Biochemist: The target is UPF0102 protein SAMN02745866_03246 from Gammaproteobacteria: MIFKARKTTAKRKAGDDAEYAALLHLEKNGLRLLHRNYQCKYGEIDLIMKTANTLVFVEVRLRKSSQFGSAAETVTAQKQQKVILSSQHYLLEKKLPENTAMRFDVVASDGHNLDWIPAAF

The starting antibody Fv is: VH: EVQLVQSGAEVKKPGSSVKVSCKASGGTFSVYGYSWVRQAPGQGLEWMGVIIPIFGTINYAQKFQGRVTITADESTSTAYMELSSLRSEDTAVYYCARKLLMPPFLRYWGQGTLVTVSS VL: NFMLTQPHSVSESPGKTVTISCTRSSGSIGSNAVQWYQQRPGSAPTTVIYENNKRPSGVPDRFSGSIDSSSNSASLTISGLKTEDEADYYCQSLDDSGTVLVFGGGTKLTVL

Predicted complex (target, then binder):
């Protein structure tokens, strides 16, 4: 009937909830949202935030709760490349200055706890 | 105002080494590629290698493999190229250039550093 | 490994149009984007074309680039030639690994 749709909806909701929690946490810590779920031909970026002079590109990772410490581990090299390429596409698309400072953060979530890793890569 | 400022001209003896610096300003140093390109007098452009600090990658042209070392110091936003076992045919202007990763091309160039190898 | 071959020199009068070719010796010219650099005497190169046919800001629209798969070549076309266009021009592409930059031999443009 619609069992496949429910499973997909529950997984999508868990990811959306983790991303929203990360957004709220980052806003509480002084960052301002510019874009959610930015997509381009090179990849995607979960959150694009700003502090004073720096664009902050955020990868949000959803992990099992028993592995929360492991969820704070580094993003794979391939994913890092996609985020970095997409960030440069964002600068070009938005016509931002090429001297704009950039930072790449990770927020790991198990649905209950957040681990924010500034300048993760 | 992106700028790449290179160290001054050098005169070297055959068999020695030279290390050229390239200080970058504007933007986040680590998210770009820093290529080294040389030009012998009256000759064309010759690519030597690249460092991309954020990826931790370094690639050298085969011709220079074993003689060239490219490094970066993020704390000073400076890239370096060291060429060892110098010969007279290494006399050239050495350029650093900042490579955009997307789209990938040499967007900004340093002013060049003349290295003269003579006895 | 492949080579990018350019004519050694070209010349043309002010106001006319010139085309500088860049032929790839093996593999397809379309495999990787082609850039064009201008170098005036005593100066560092500057980019006039990237990604085959795009101009960085500040480059006049009389500079254009193209790819021709049938001749396995790229071309830089400069229309309305001015005396300040007198320079050396280099094409550049990546090798098939995507890591090594390959420059053409360069073309000296003289504006008579």
């Amino acid at each position: 009937m619609i069992f496949k749709a429910r499973k997909t909806t529950a997984k999508r909701k868990a990811g959306d909830d983790a991303e929203y929690a990360a957004l709220l946490h980052l806003e509480k810590n002084g960052l301002r949202l510019l874009h959610r779920n930015y997509q381009c031909k090179y990849g995607e970026i979960d959150l694009i935030m700003k502090t004073a002079n720096t664009l902050v590109f955020v990868e949000v990772r959803l992990r099992k709760s028993s592995q929360f410490g492991s969820a704070a581990e580094t993003v794979t090299a391939q994913k890092q490349q996609k985020v970095i390429l997409s960030s440069q596409h964002y600068l070009l698309e938005k016509k931002l200055p090429e001297n704009t400072a950039m930072r790449f953060d990770v927020v790991a979530s198990d649905g209950h706890n957040l681990d924010w890793i500034p300048a993760a890569f | 105002e992106v700028q790449l400022v290179q160290s001054g001209a050098e005169v070297k003896k055959p068999g020695s080494s030279v290390k050229v610096s390239c200080k970058a300003s504007g933007g986040t140093f680590s998210v770009y590629g820093y290529s080294w390109v040389r030009q012998a007098p009256g000759q064309g452009l010759e690519w030597m290698g690249v460092i991309i600090p954020i990826f931790g990658t370094i690639n050298y042209a085969q011709k220079f493999q074993g003689r060239v070392t490219i490094t970066a110091d993020e704390s000073t936003s400076t890239a370096y190229m060291e060429l060892s076992s110098l010969r007279s045919e290494d006399t050239a202007v050495y350029y650093c250039a900042r490579k955009l990763l997307m789209p990938p091309f040499l967007r900004y160039w340093g002013q060049g550093t003349l290295v003269t190898v003579s006895s | 490994n492949f080579m990018l071959t350019q004519p050694h020199s070209v010349s043309e009068s002010p106001g006319k149009t010139v085309t500088i070719s860049c032929t790839r010796s093996s593999g397809s010219i379309g495999s990787n984007a082609v850039q064009w650099y201008q170098q005036r005497p005593g100066s560092a190169p500057t980019t006039v074309i990237y990604e085959n046919n795009k101009r960085p800001s500040g480059v006049p629209d009389r500079f254009s680039g193209s790819i021709d798969s049938s001749s396995n070549s790229a071309s830089l076309t400069i229309s309305g030639l001015k005396t300040e266009d007198e320079a050396d021009y280099y094409c550049q592409s990546l090798d098939d690994s995507g890591t090594v930059l390959v420059f053409g031999g360069g073309t000296k443009l003289t504006v008579l």

Structural biologist: All structures and binding effects here are computed predictions, not measurements.

Biochemist: Numbering each chain sequentially, what does heavy T28E/Y32K do to binding?

Structural biologist: Heavy Thr28 and Tyr32, in CDR-H1, have no assignable contacts, since the starting antibody cannot be placed reliably. The pair is predicted to impair binding. Placement remains uncertain, and the start stays our reference.

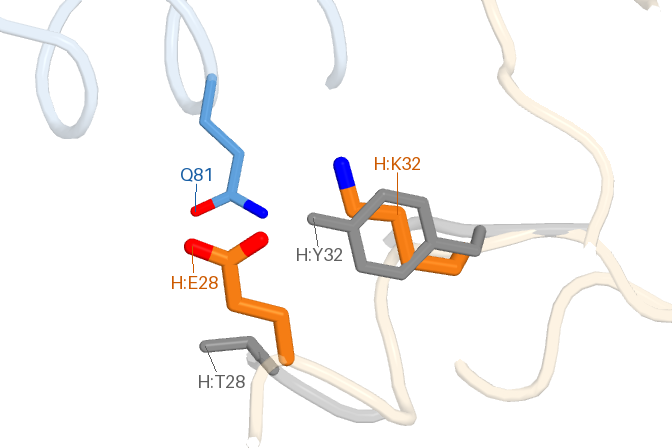
Heavy T28E/Y32K near target Gln81, with the old binder overlaid on the new pose, old side chains gray, new ones orange and target residues blue. Here and below, any dashes link polar atoms that lie close in one sampled model; the description keeps to bonds found in a majority of the models.

Biochemist: What is expected from heavy R107M with light D96N?

Structural biologist: Heavy Arg107 in CDR-H3 and light Asp96 in CDR-L3 have no defined partners. Binding probably diminishes. Two charges disappear, but no dependable structure explains the loss.

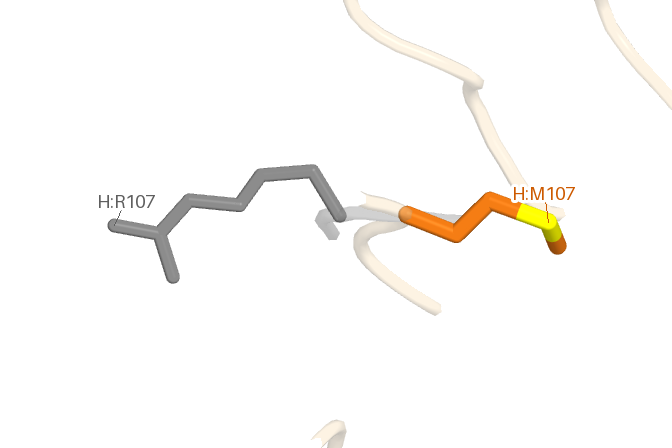
Heavy R107M in overlay, with no target residue close enough to draw.

Biochemist: Assess whether heavy V31I with light D95G gains or loses affinity.

Structural biologist: Contacts for heavy Val31 in CDR-H1 and light Asp95 in CDR-L3 are unknown. The mutant is predicted to lose affinity, and its docking is too uncertain to say why.

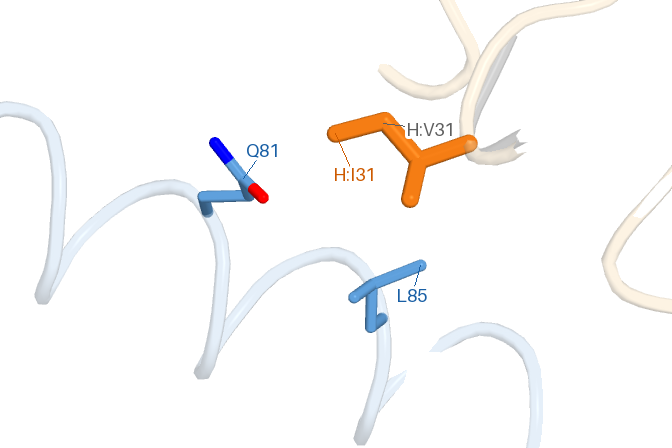
Heavy V31I in overlay, near target Gln81 and Leu85.

Biochemist: Does the antibody attach better after heavy T28Q/R107Y?

Structural biologist: Heavy Thr28 and Arg107 still lack assignable partners. No, it is expected to attach less well, again without a trustworthy pose.

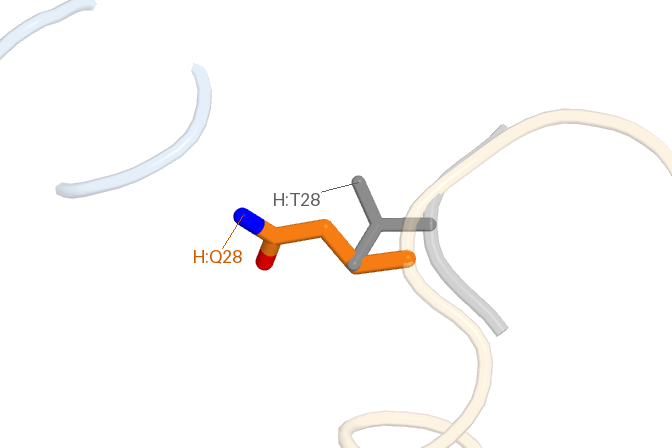
Heavy T28Q in overlay, with no target residue within drawing range.

Biochemist: Briefly, heavy V31I/M102V and binding?

Structural biologist: Neither heavy Val31 nor heavy Met102, in CDR-H3, has defined contacts. Predicted binding improves greatly, and this mutant becomes the reference.

A credible pose appears. Heavy Ile31 rests against target Ile84 on a helix and target Met102 and Phe104 in a strand. Heavy Val102 nestles among target Tyr42, Leu85, Gln88 and His89. Both new residues hydrogen-bond through their backbones to target Gln88. Branched hydrocarbon side chains plausibly fit these largely nonpolar patches. Heavy V31I did not help alongside light D95G, but neither substitution appears alone, so the pair shares the credit.

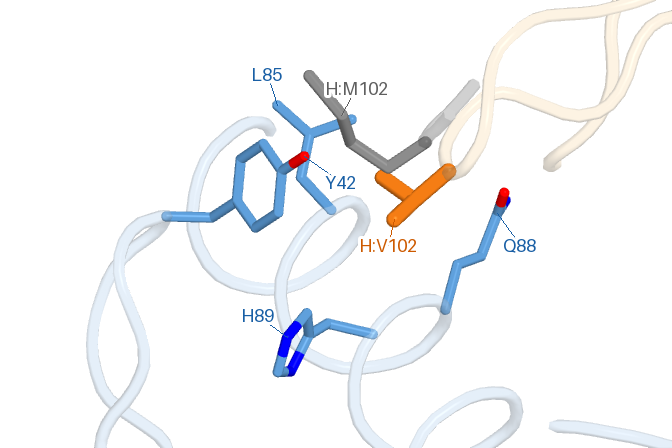
Heavy M102V among target Tyr42, Leu85, Gln88 and His89.

Biochemist: What should we expect from heavy Y108N with light S57A?

Structural biologist: Heavy Tyr108 in CDR-H3 lies against and hydrogen-bonds to target loop residue Glu98, which light Ser57 in CDR-L2 grazes. Predicted binding diminishes. The pose changes, and neither replacement keeps a steady contact. Asparagine may be too short to stand in for tyrosine.

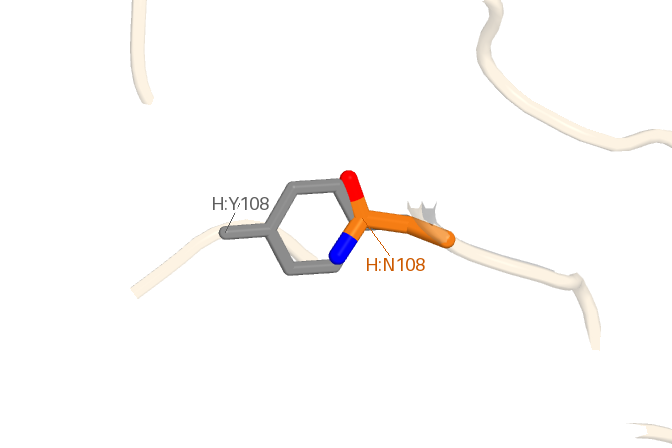
Heavy Y108N in overlay, with no target residue near enough to show.

Biochemist: Is heavy G27P/F55H likely to gain or lose affinity?

Structural biologist: Heavy Gly27 in CDR-H1 shares a backbone-to-backbone hydrogen bond with target Asn99, while heavy Phe55 in CDR-H2 leans on target Gln81 and Ile84. A large loss is predicted, with no reliable pose. Proline restricts the backbone and lacks an amide hydrogen, and histidine is more polar than phenylalanine, so either could contribute.

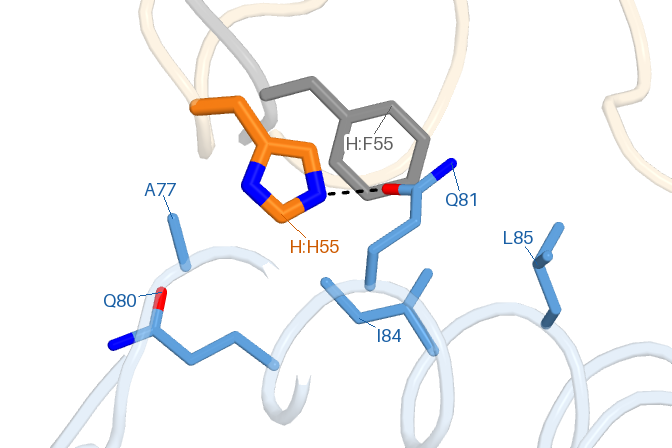
Heavy F55H near target Ala77, Gln80, Gln81, Ile84 and Leu85.

Biochemist: Does heavy L101A/V102S attach better than the reference?

Structural biologist: In CDR-H3, heavy Leu101 and Val102 both contact target Leu85 and Gln88, with the valine also reaching Tyr42 and His89. No, modelled attachment is far poorer, and placement becomes uncertain. Shrinking one side chain and making the other polar probably strips hydrophobic cover from the helix.

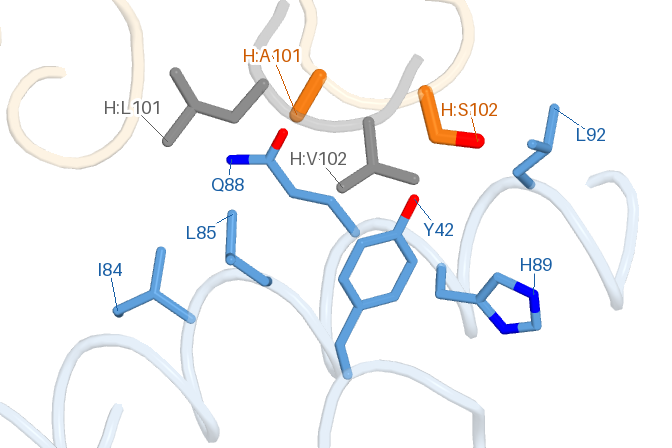
Heavy L101A/V102S laid onto the reference pose, near target Tyr42, Leu85, Gln88 and His89.

Biochemist: In short, how does heavy L100Q/R107V affect binding?

Structural biologist: Heavy Leu100 in CDR-H3 only brushes target Gln88, whereas heavy Arg107 forms a salt bridge with target Glu98. The pair severely impairs predicted binding, leaving no convincing pose. Valine cannot keep that bridge, a plausible cause, though the glutamine may also unsettle the loop.

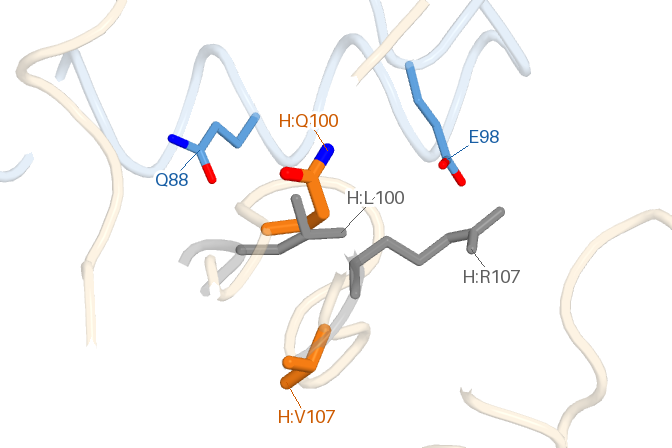
Heavy L100Q/R107V laid onto the reference pose, beside target Gln88 and Glu98.

Biochemist: What is the expected outcome of heavy Y32T/F55Y?

Structural biologist: Heavy Tyr32 sits against target Gln88, and heavy Phe55 against target Gln81 and Ile84. Expected binding is greatly diminished, and new contacts cannot be assigned. Losing the ring at heavy 32 may leave a gap, or the added hydroxyl at heavy 55 may fit poorly.

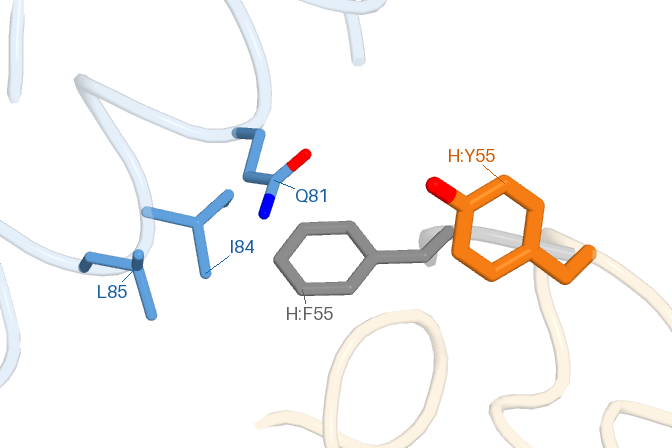
Heavy F55Y laid onto the reference pose, near target Gln81, Ile84 and Leu85.

Biochemist: Assess heavy V102T/R107M for a gain or loss.

Structural biologist: Heavy Val102 occupies the patch around target Leu85, and heavy Arg107 pairs with target Glu98. Predicted affinity falls sharply, with no dependable docking. Threonine resembles valine in shape but brings a hydroxyl, and methionine lacks arginine's charge. Either change might be responsible.

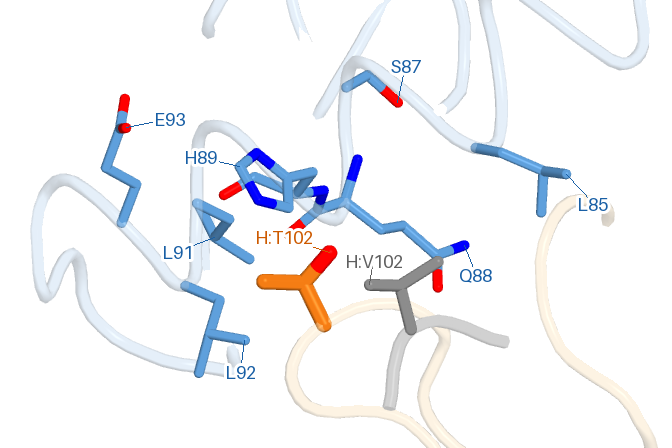
Heavy V102T laid onto the reference pose, with target residues including Leu85, Gln88, His89 and Leu92.

Biochemist: Is attachment better with heavy S30R and light D96N?

Structural biologist: Neither heavy Ser30, in CDR-H1, nor light Asp96 touches the target consistently. Yes, predicted attachment is better, and both substitutions enter the reference. Heavy Arg30 hydrogen-bonds to the backbone of target Phe121, while light Asn96 has no steady partner. Arginine's reach may help, although its effect is not isolated.

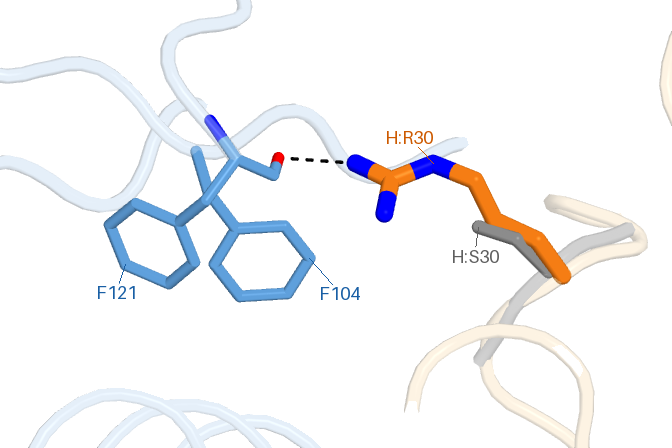
Heavy S30R near target Phe104 and Phe121.

Biochemist: Briefly, what does heavy I54V with light A33P do?

Structural biologist: Heavy Ile54 in CDR-H2 touches target Ile84, and light Ala33 in CDR-L1 makes no lasting contact. Computed binding improves, making this the reference. Heavy Val54 still meets target Ile84, and light Pro33 gains no partner, so the contacts do not explain the gain.

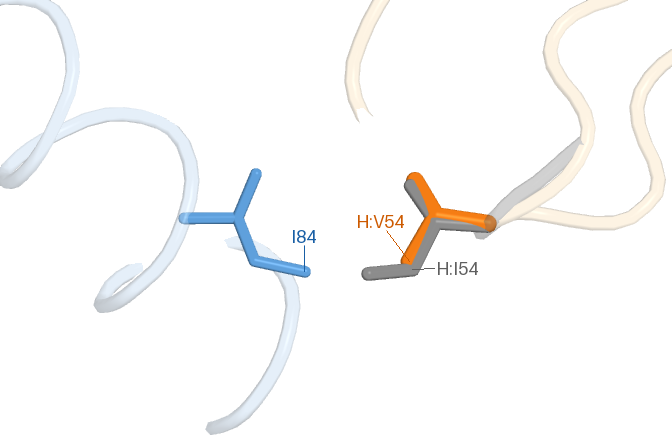
Heavy I54V beside target Ile84.

Biochemist: What outcome is expected for heavy Y32L/R107K?

Structural biologist: Heavy Tyr32 rests on target Gln88, and heavy Arg107 bridges to target Glu98. Much weaker binding is predicted, and the pose becomes unreliable. Lysine keeps the charge but not arginine's geometry, and leucine lacks tyrosine's flat ring, so shape may matter at either site.

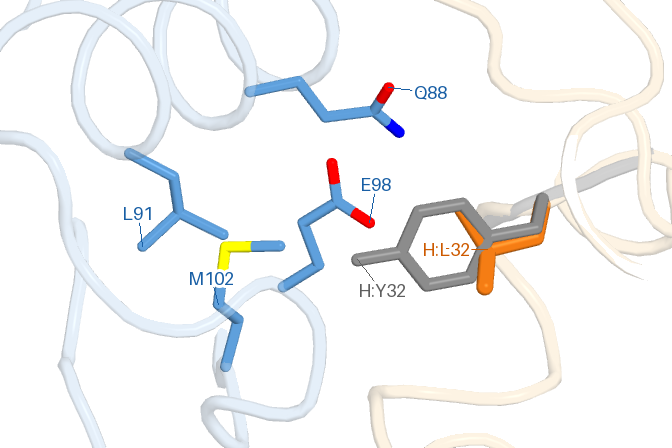
Heavy Y32L near target Gln88, Leu91, Glu98 and Met102.

Biochemist: Which design comes out best overall?

Structural biologist: The one carrying heavy S30R/V31I/I54V/M102V and light A33P/D96N, predicted to bind far better than the start, with a confidently modelled interface: VH: EVQLVQSGAEVKKPGSSVKVSCKASGGTFRIYGYSWVRQAPGQGLEWMGVIIPVFGTINYAQKFQGRVTITADESTSTAYMELSSLRSEDTAVYYCARKLLVPPFLRYWGQGTLVTVSS VL: NFMLTQPHSVSESPGKTVTISCTRSSGSIGSNPVQWYQQRPGSAPTTVIYENNKRPSGVPDRFSGSIDSSSNSASLTISGLKTEDEADYYCQSLDNSGTVLVFGGGTKLTVL

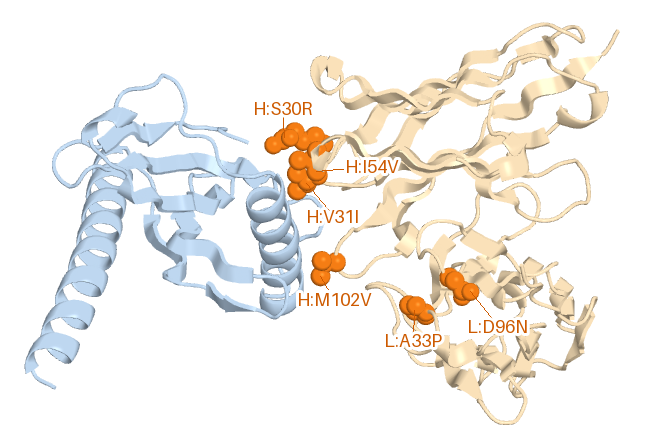
The whole final complex, target pale blue and antibody pale orange, with side chains that differ from the start as orange spheres.

Biochemist: What does this target want from a binder?

Structural biologist: The predictions favor hydrophobic heavy-chain residues along the target's helical face: Ile31, Val54 and Phe55 around target Ile84, Leu101 and Val102 at target Leu85, and Pro103 at target Leu92. Target Gln88 is central, taking backbone hydrogen bonds from heavy 31, 101 and 102 and lying against heavy Tyr32.

At the nearby target loop, they favor heavy Arg107 for a salt bridge and Tyr108 for a hydrogen bond to target Glu98, with heavy Gly27 bonding to target Asn99. Heavy Arg30 may help, but its bond to target Phe121 is not among the final model's contacts.

They argue against small or polar replacements at heavy 101 and 102, more polar rings at 55, proline at 27, and giving up heavy Tyr32, Arg107 or Tyr108. Each warning rests on paired substitutions, so individual blame remains an inference.